Biochemist: Which surface of the target does this nanobody cover?

Structural biologist: The target is a sulfurtransferase from Rhodospirillales, possibly just one domain of it, and the nanobody lies over a largely helical face with neighboring loops and a bit of strand. All the structures and effects we discuss come from prediction, so real binding may differ.

Biochemist: Here is the target sequence: MMGEVYPRLGDCRITMGGIIECSPIEAKEWLDSGELVLIDVREDNELVHSRVPGAVHIPMSRFNPDNLPLSRGKKVAFLCAQGIRSYQVGEYLVINGLLDEAYNITGGLAAWMQANIPITKL

And the starting nanobody: QVQLVETGGGLVQPGGSLRLSCTASGFDFDDYTLTWYRQAPGKQRELVAVIFLLFNSTNYTDSVRGRFTISRDNTKNMVYLQMNSLKPEDTAVYYCNVHGSESWGQGTQVTVSS

In silico complex, binder last:
């Protein structure tokens, strides 16, 4: 650790589309501290085997911005299997002015599991 | 890897039209939001038009709304930008992009000059 540059909390990257890409580790810390609403946009059949504890499930196929469980002062982050679908949900919301900012979990559930962050297996 | 090739730029007089094309490869085209950006000399790259995966909706920056139309052809892996009623302030290099990718093509130069 000493003398090397390591990824740290706050190393989120803002994309050209205005989306904030963040690691699963950062998102987990915000979730635990109550600073984050985490939304899983995977389809129903993908969640039958695994879920991220504390995430709200809103599948992309029936996504409705009016149903977002927003909370004042909390970050809103989107999760899918690989981080691709979730980015596009965030991008839609930000570009159309439905959210001021949106976070995407870089690498999605795959990266979440690779970071050894607990999930609920069924 | 993502590869993007923009074509269709050129020199045109004010009020004229151009149709830009972008071929894209290295990803599953049908599953992505597609965008056009532009960059004028000395300025930052800016979003021009987007065709979203979600709801098949589109959006445009205000300065081009009503003049430009983004479209896609999933059978050809092509995204297009139809530019009508061109103005000198539309002069820029135009780039297509996918999913906020950090990969960019060479772009295609559009010059609107009387």
């Amino acid at each position: 650790m000493m003398g090397e540059v390591y990824p740290r909390l706050g190393d989120c990257r803002i994309t050209m589309g205005g989306i904030i890409e963040c690691s699963p580790i950062e998102a987990k810390e915000w979730l635990d501290s109550g600073e984050l609403v985490l939304i899983d946009v995977r389809e129903d059949n993908e969640l039958v085997h695994s879920r991220v504890p504390g995430a709200v499930h809103i599948p992309m196929s029936r996504f409705n911005p009016d149903n977002l469980p927003l909370s004042r002062g909390k970050k809103v982050a989107f999760l899918c299997a690989q981080g691709i679908r979730s980015y596009q949900v965030g991008e839609y919301l930000v570009i159309n002015g439905l959210l001021d900012e949106a976070y995407n979990i870089t690498g999605g559930l795959a990266a979440w599991m690779q970071a050894n962050i607990p999930i609920t297996k069924l | 890897q993502v590869q993007l090739v923009e074509t269709g730029g050129g020199l045109v007089q004010p009020g004229g039209s151009l149709r830009l094309s972008c071929t894209a490869s290295g990803f599953d085209f049908d599953d992505y939001t597609l965008t056009w950006y532009r960059q004028a000399p000395g300025k930052q790259r800016e979003l021009v038009a987007v065709i979203f995966l979600l709801f098949n909706s589109t959006n445009y920056t205000d300065s081009v709304r009503g003049r430009f139309t983004i479209s896609r052809d999933n059978t050809k892996n092509m995204v297009y930008l139809q530019m009508n009623s061109l103005k000198p302030e539309d002069t820029a290099v135009y780039y297509c992009n996918v999913h906020g990718s950090e990969s960019w093509g060479q772009g295609t130069q559009v010059t609107v000059s009387s």

Numbering runs sequentially along each chain, with no antibody scheme. How do the two fit together?

Structural biologist: The binder's CDR1 meets target I84 and Q88. CDR2 covers target M60, F63, Y92, I95 and N96, while CDR3 reaches I84, Y87 and R13. Framework residues Y37, R45 and W104 surround the target's M16.

Biochemist: Each mutant is built on the best design so far, the parent, and compared with it. What does D30S do to the binder?

Structural biologist: It is predicted to bind better, and becomes the parent. The change removes a negative charge from CDR1, but neither aspartate nor serine keeps a steady contact with the target, so the contacts don't explain the gain.

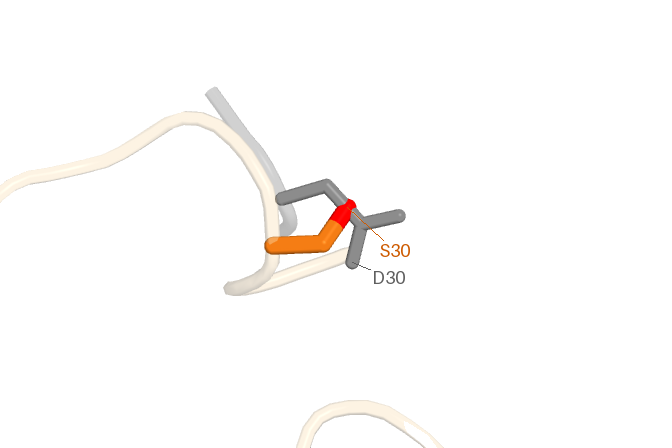
The site of D30S, with no target residue near enough to draw; close-ups show the old side chain in gray, the new one in orange and target residues in blue. In every panel, a dashed line is a polar contact in that particular model; the text goes by what most predictions agree on, which may be fewer bonds.

Biochemist: And Y32H, further along CDR1?

Structural biologist: That is computed to be strongly unfavorable. The tyrosine rests against target I84, whereas the smaller, more polar histidine only grazes I84 and Q88. Binder V50 gains contact with I95, but T33 loses its hydrogen bonds to Q88. The tyrosine may both cover a hydrophobic spot and help position its neighbor.

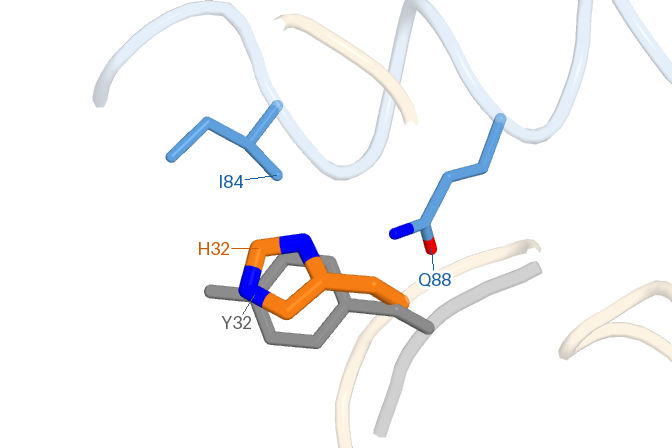
Y32H beside target I84 and Q88.

Biochemist: How does L54I fare in CDR2?

Structural biologist: It is predicted to bind worse. Leucine nestles among target M60, F63 and Y92; isoleucine keeps M60 and Y92 but trades F63 for V89. Binder T33 switches its hydrogen bonding from Q88 to E91, and Y37 loses a bond to the M16 backbone. The two side chains are isomers, so shape seems to matter here as well as hydrophobicity.

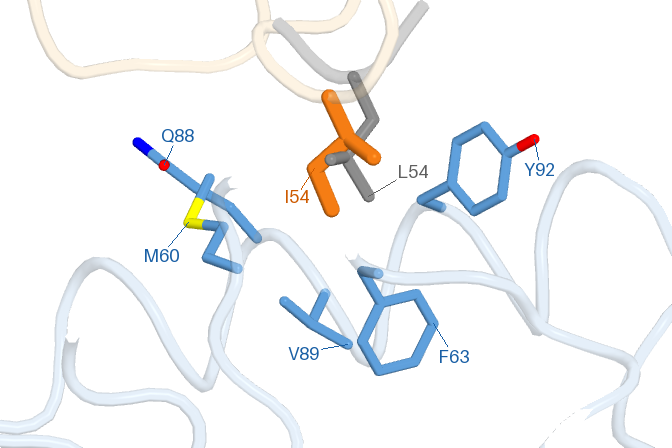
L54I among target M60, F63, Q88, V89 and Y92.

Biochemist: What about F55I/E102Y?

Structural biologist: Predicted binding is far worse, and the nanobody can't be placed reliably. In the parent, F55 in CDR2 lies against target F63, P65 and Y92, and E102 in CDR3 forms a salt bridge with R13. The mutant gives up both an aromatic ring and a charge, and we can't apportion the damage.

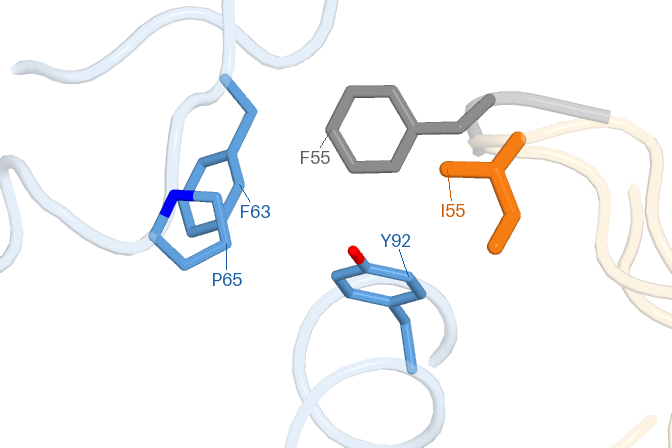
The F55I change with target F63, P65 and Y92.

Biochemist: What happens with S57Y/N59H, both in CDR2?

Structural biologist: The pair is computed to be very unfavorable. Where serine only brushed target Y92, tyrosine leans on Y92 and N96 and hydrogen-bonds to N96. Histidine 59 touches I95 but lacks the asparagine's bond to N96. Further off, T33 exchanges its Q88 bonds for one to E91, and R45 leaves M16. The added bulk may disturb the wider fit, though neither change can be singled out.

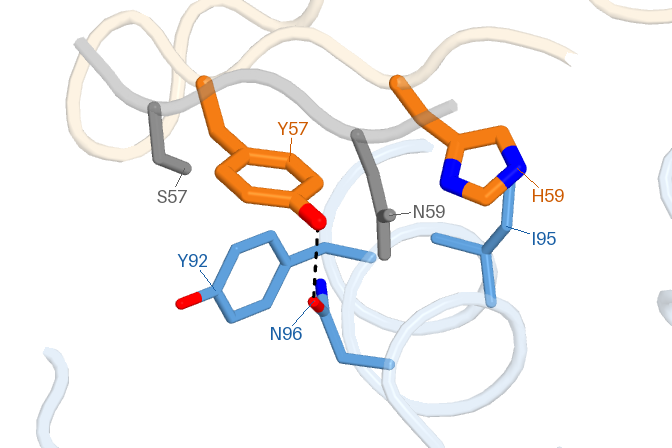
S57Y/N59H next to target Y92, I95 and N96.

Biochemist: And F55M by itself?

Structural biologist: This mutant is predicted to bind worse. Methionine retains target Y92 but loses F63 and P65. A broad, rigid ring probably spans that aromatic and proline surface better than a thin, flexible chain does.

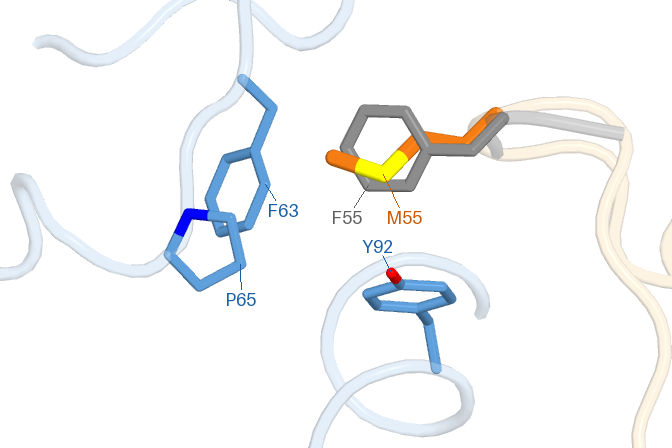
F55M with target F63, P65 and Y92.

Biochemist: What does F52L do, earlier in that loop?

Structural biologist: It is computed to be highly unfavorable, with no trustworthy arrangement of the complex. The phenylalanine sits against target Y92, I95 and N96. Leucine is hydrophobic too, but smaller and not flat, so I infer that the ring's shape helps seat CDR2. We can't say what leucine would touch.

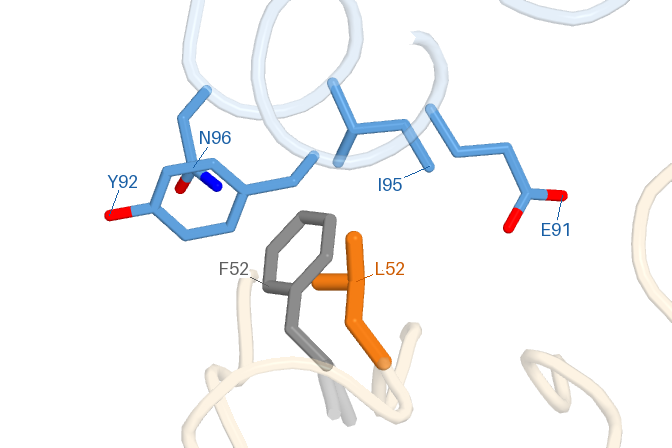
F52L near target E91, Y92, I95 and N96.

Biochemist: Back in CDR1, how about Y32G?

Structural biologist: Worse binding is predicted. Glycine gives up the contact with target I84 and only skims Q88. CDR2 contacts reshuffle, with F52 leaving N96 and L53 leaving M60, and Y37 loses its bond to the M16 backbone. Both replacements at 32 weaken the I84 contact, which suggests it is useful, though it doesn't explain why histidine costs more than having no side chain.

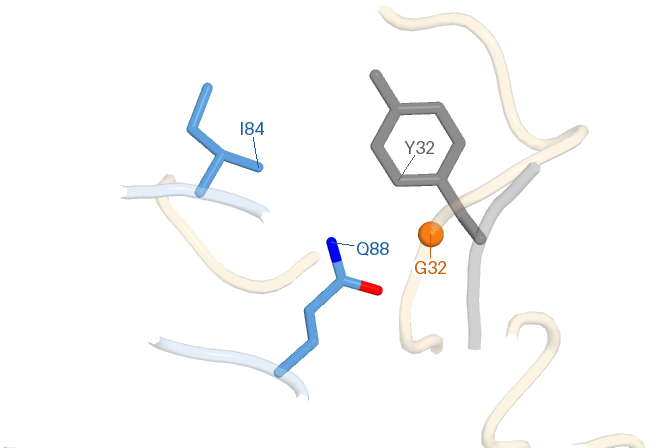
Y32G beside target I84 and Q88.

Biochemist: What is the result for S57K?

Structural biologist: The mutant is predicted to bind much worse. Lysine makes fuller contact with target Y92 than serine does, but binder L47 comes off I95 and L54 comes off F63. As in the mutant containing S57Y, a larger residue gains locally while contacts vanish elsewhere, so this position may suit a small side chain.

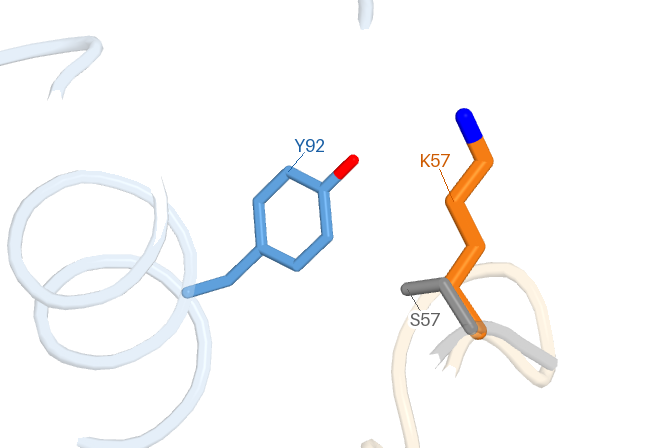
S57K alongside target Y92.

Biochemist: And H99G, in CDR3?

Structural biologist: It is computed to be favorable, so the parent now carries D30S/H99G. Histidine lay against target Y87 and Q88, while glycine makes only glancing contact with Y87 and E91. Glycine might let the loop settle more comfortably, but the contacts offer no clear reason.

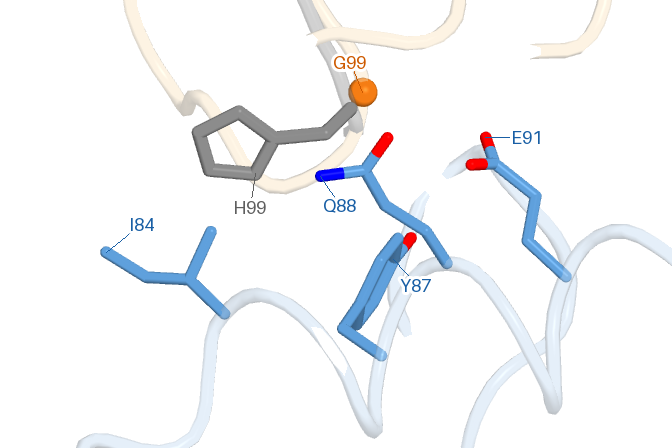
H99G with target I84, Y87, Q88 and E91.

Biochemist: How does N59R compare with that parent?

Structural biologist: It is predicted to bind worse. Asparagine hydrogen-bonds to target N96; the longer arginine instead lies against I95 and bonds to its backbone. Binder L53 picks up Q88, while L54 loses V89. A short amide seems better matched to this end of the helix.

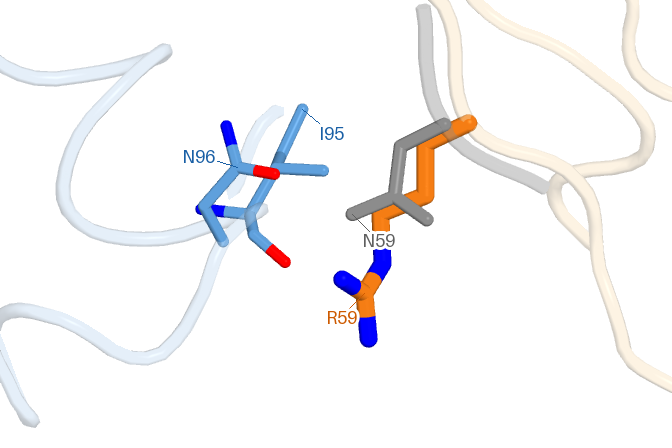
N59R near target I95 and N96.

Biochemist: What about F52H?

Structural biologist: That change is computed to be unfavorable. Histidine still meets target Y92 and I95 and forms a hydrogen bond to N96, but binder F55 loses F63. A flat ring appears to hold the arrangement together better than leucine did, although a smaller, polar one probably suits this greasy patch less well than phenylalanine.

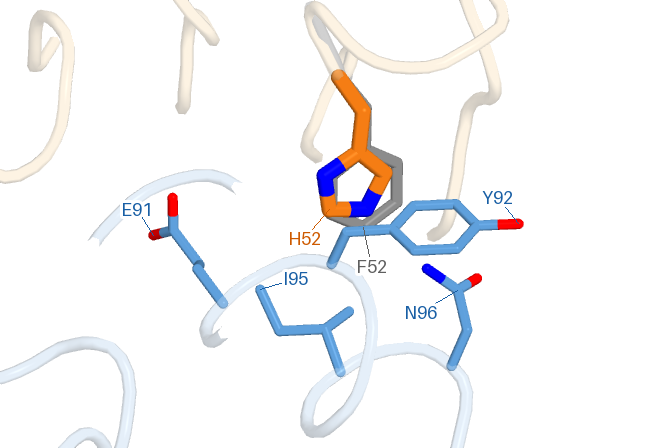
F52H with target E91, Y92, I95 and N96.

Biochemist: And D31E/T33N, together in CDR1?

Structural biologist: This one is predicted to bind far better, and both changes join the parent. Like threonine, asparagine 33 bonds to target Q88 through backbone and side chain, but it also bonds to the backbone of Q88 and to E91. An amide can both donate and accept hydrogen bonds, which suits that polar pair.

Position 31 loses its backbone bond to Q88, and the glutamate only brushes I84 and Q88. Binder Y32 and L53 close onto Q88 and V50 onto I95, while F55 loses F63. The contacts make N33 a plausible contributor, but with no single mutant the credit belongs to the pair.

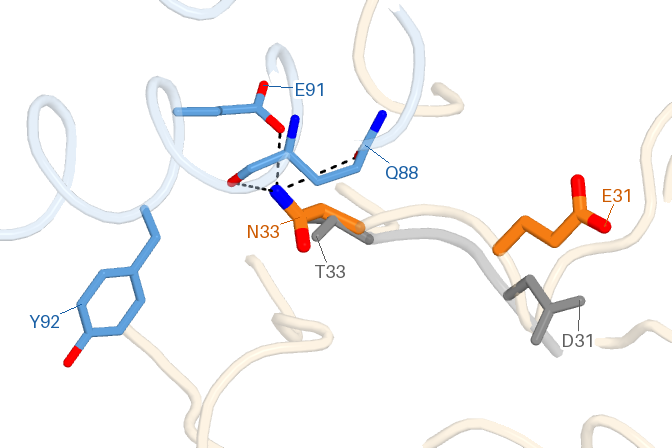
D31E/T33N with target Q88, E91 and Y92.

Biochemist: What does E102Q do?

Structural biologist: Predicted binding is about the same, so the parent keeps glutamate. The salt bridge to target R13 becomes a hydrogen bond, with glutamine lying against the arginine. A neutral polar partner appears sufficient, which makes lost charge alone a doubtful explanation for F55I/E102Y.

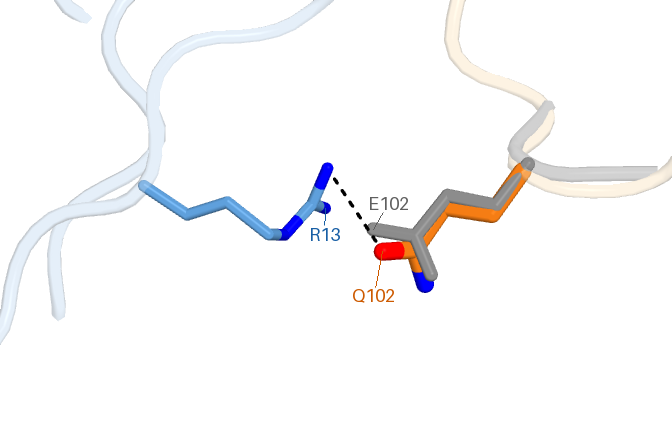
E102Q facing target R13.

Biochemist: How does L53I/L54K fare in CDR2?

Structural biologist: It is computed to be strongly unfavorable. Position 53 loses target M60 and Q88 and finds no steady partner. Lysine 54 keeps only M60, giving up F63, V89 and Y92. The nanobody shifts on the target, and G99 loses a backbone bond to Q88. A charge is probably unwelcome in that hydrophobic pocket, but either change could contribute.

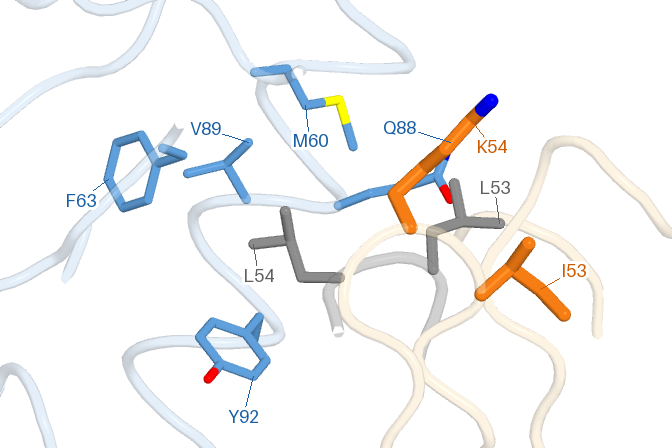
L53I/L54K among target M60, F63, Q88, V89 and Y92.

Biochemist: And G99H, restoring the original residue?

Structural biologist: It is computed to be roughly neutral, and glycine stays. Glycine's backbone bonds to target Q88. Histidine bonds to Q88 as well, and lies against Y87 with a backbone bond to it, while binder G100 gains bonds to M16 and Y87. In exchange, N33 loses a bond to Q88 and R45 leaves M16. Glycine's earlier advantage seems to depend on its surroundings, since CDR1 has changed in between.

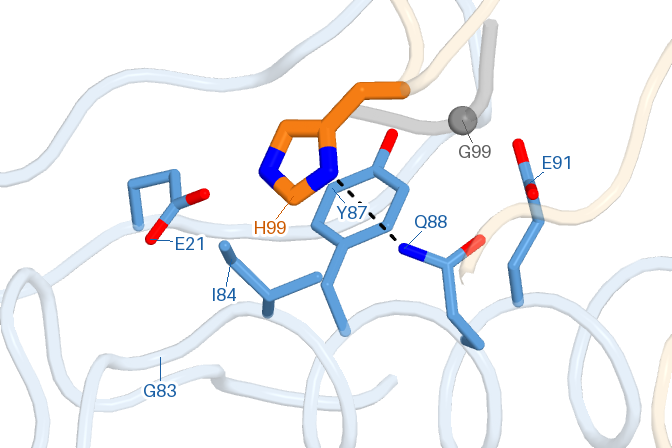
G99H with target E21, G83, I84, Y87, Q88 and E91.

Biochemist: What happens with N33Q?

Structural biologist: Much worse binding is predicted. Glutamine keeps its own backbone bond to target Q88 and the bond to E91, but loses the side-chain bonds to Q88. Binder Y32, L53 and G99 all lose their contact with Q88 too. The amide is the same, just one carbon further out, so precise reach appears to be what counts.

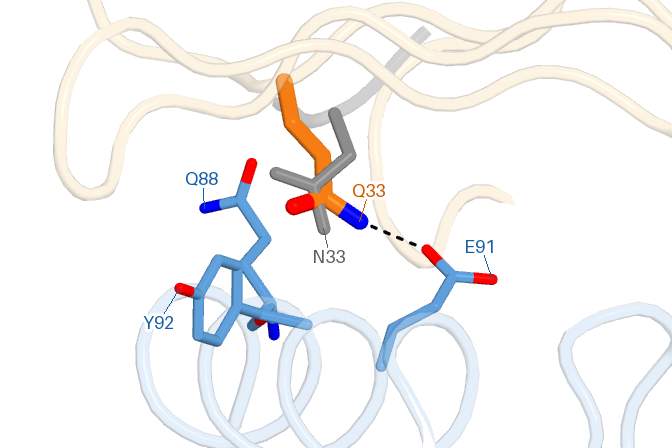
N33Q with target Q88, E91 and Y92.

Biochemist: What about F52Y?

Structural biologist: The change is computed to be unfavorable. Tyrosine keeps target Y92, I95 and N96 and adds a hydrogen bond to N96, but binder V50 loses I95. As with histidine, that bond brings no net benefit. Taken with leucine, these results suggest the site prefers a ring that is both flat and nonpolar.

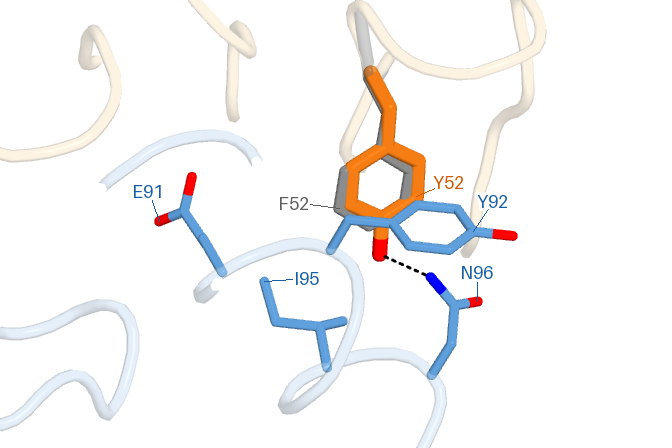
F52Y near target E91, Y92, I95 and N96.

Biochemist: And L53F/N59R?

Structural biologist: It is predicted to bind worse. Phenylalanine 53 holds on to target M60 but loses Q88. Arginine 59 lies against I95 and N96 without the hydrogen bond to N96, and binder F55 regains F63. N59R was already unfavorable in an earlier parent, so we can't tell what L53F does alone.

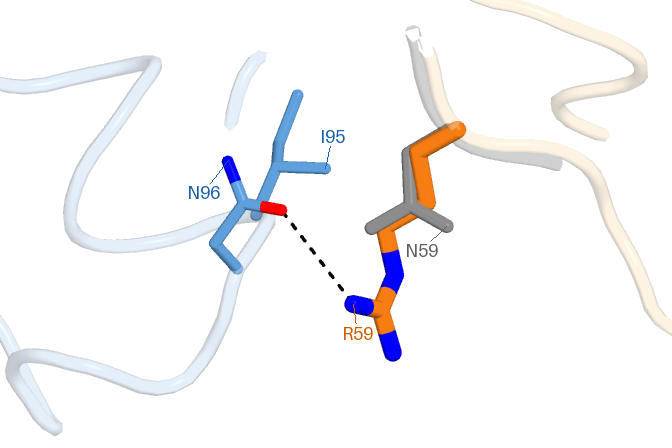
The N59R change beside target I95 and N96.

Biochemist: Which design comes out best overall?

Structural biologist: The one carrying D30S/D31E/T33N/H99G. It is predicted to bind far better than the starting nanobody, and its interface is modelled with confidence.

Its sequence is: QVQLVETGGGLVQPGGSLRLSCTASGFDFSEYNLTWYRQAPGKQRELVAVIFLLFNSTNYTDSVRGRFTISRDNTKNMVYLQMNSLKPEDTAVYYCNVGGSESWGQGTQVTVSS

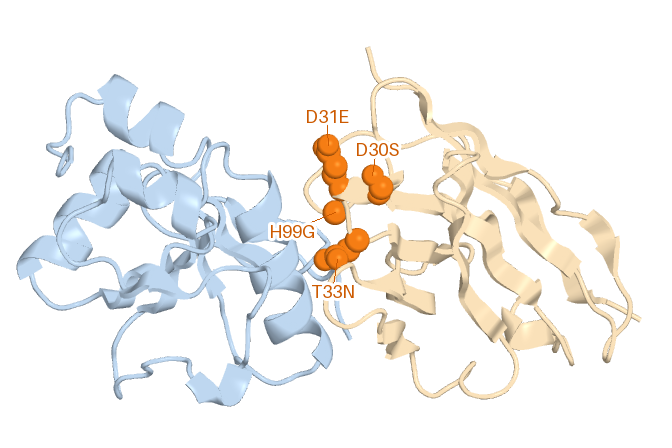
The whole final complex, with the target pale blue, the binder pale orange and the side chains that differ from the start as orange spheres.

Biochemist: So what does this target want from a binder?

Structural biologist: The predictions favor a closely fitted polar center next to a hydrophobic patch. At the center, binder N33 bonds to target Q88 and E91, with Y32 covering I84. On the patch, they favor phenylalanine at 52 against Y92 and I95, leucine at 54 among M60, F63, V89 and Y92, and phenylalanine at 55 against P65 and Y92. L53 bridges M60 and Q88, though it never changes alone.

Around the edges, they favor a small serine at 57, asparagine at 59 for target N96, and serine over aspartate at 30. There is latitude in CDR3, with glycine or histidine at 99 and glutamate or glutamine at 102 opposite R13. The framework contacts with M16 remain untested.

They argue against lengthening 33, shrinking 32 or 55, enlarging 57 or 59, and putting polar groups or differently shaped side chains at 52 and 54. A new hydrogen bond or contact is often computed to be a poor bargain when it comes with losses around Q88 or on the hydrophobic patch.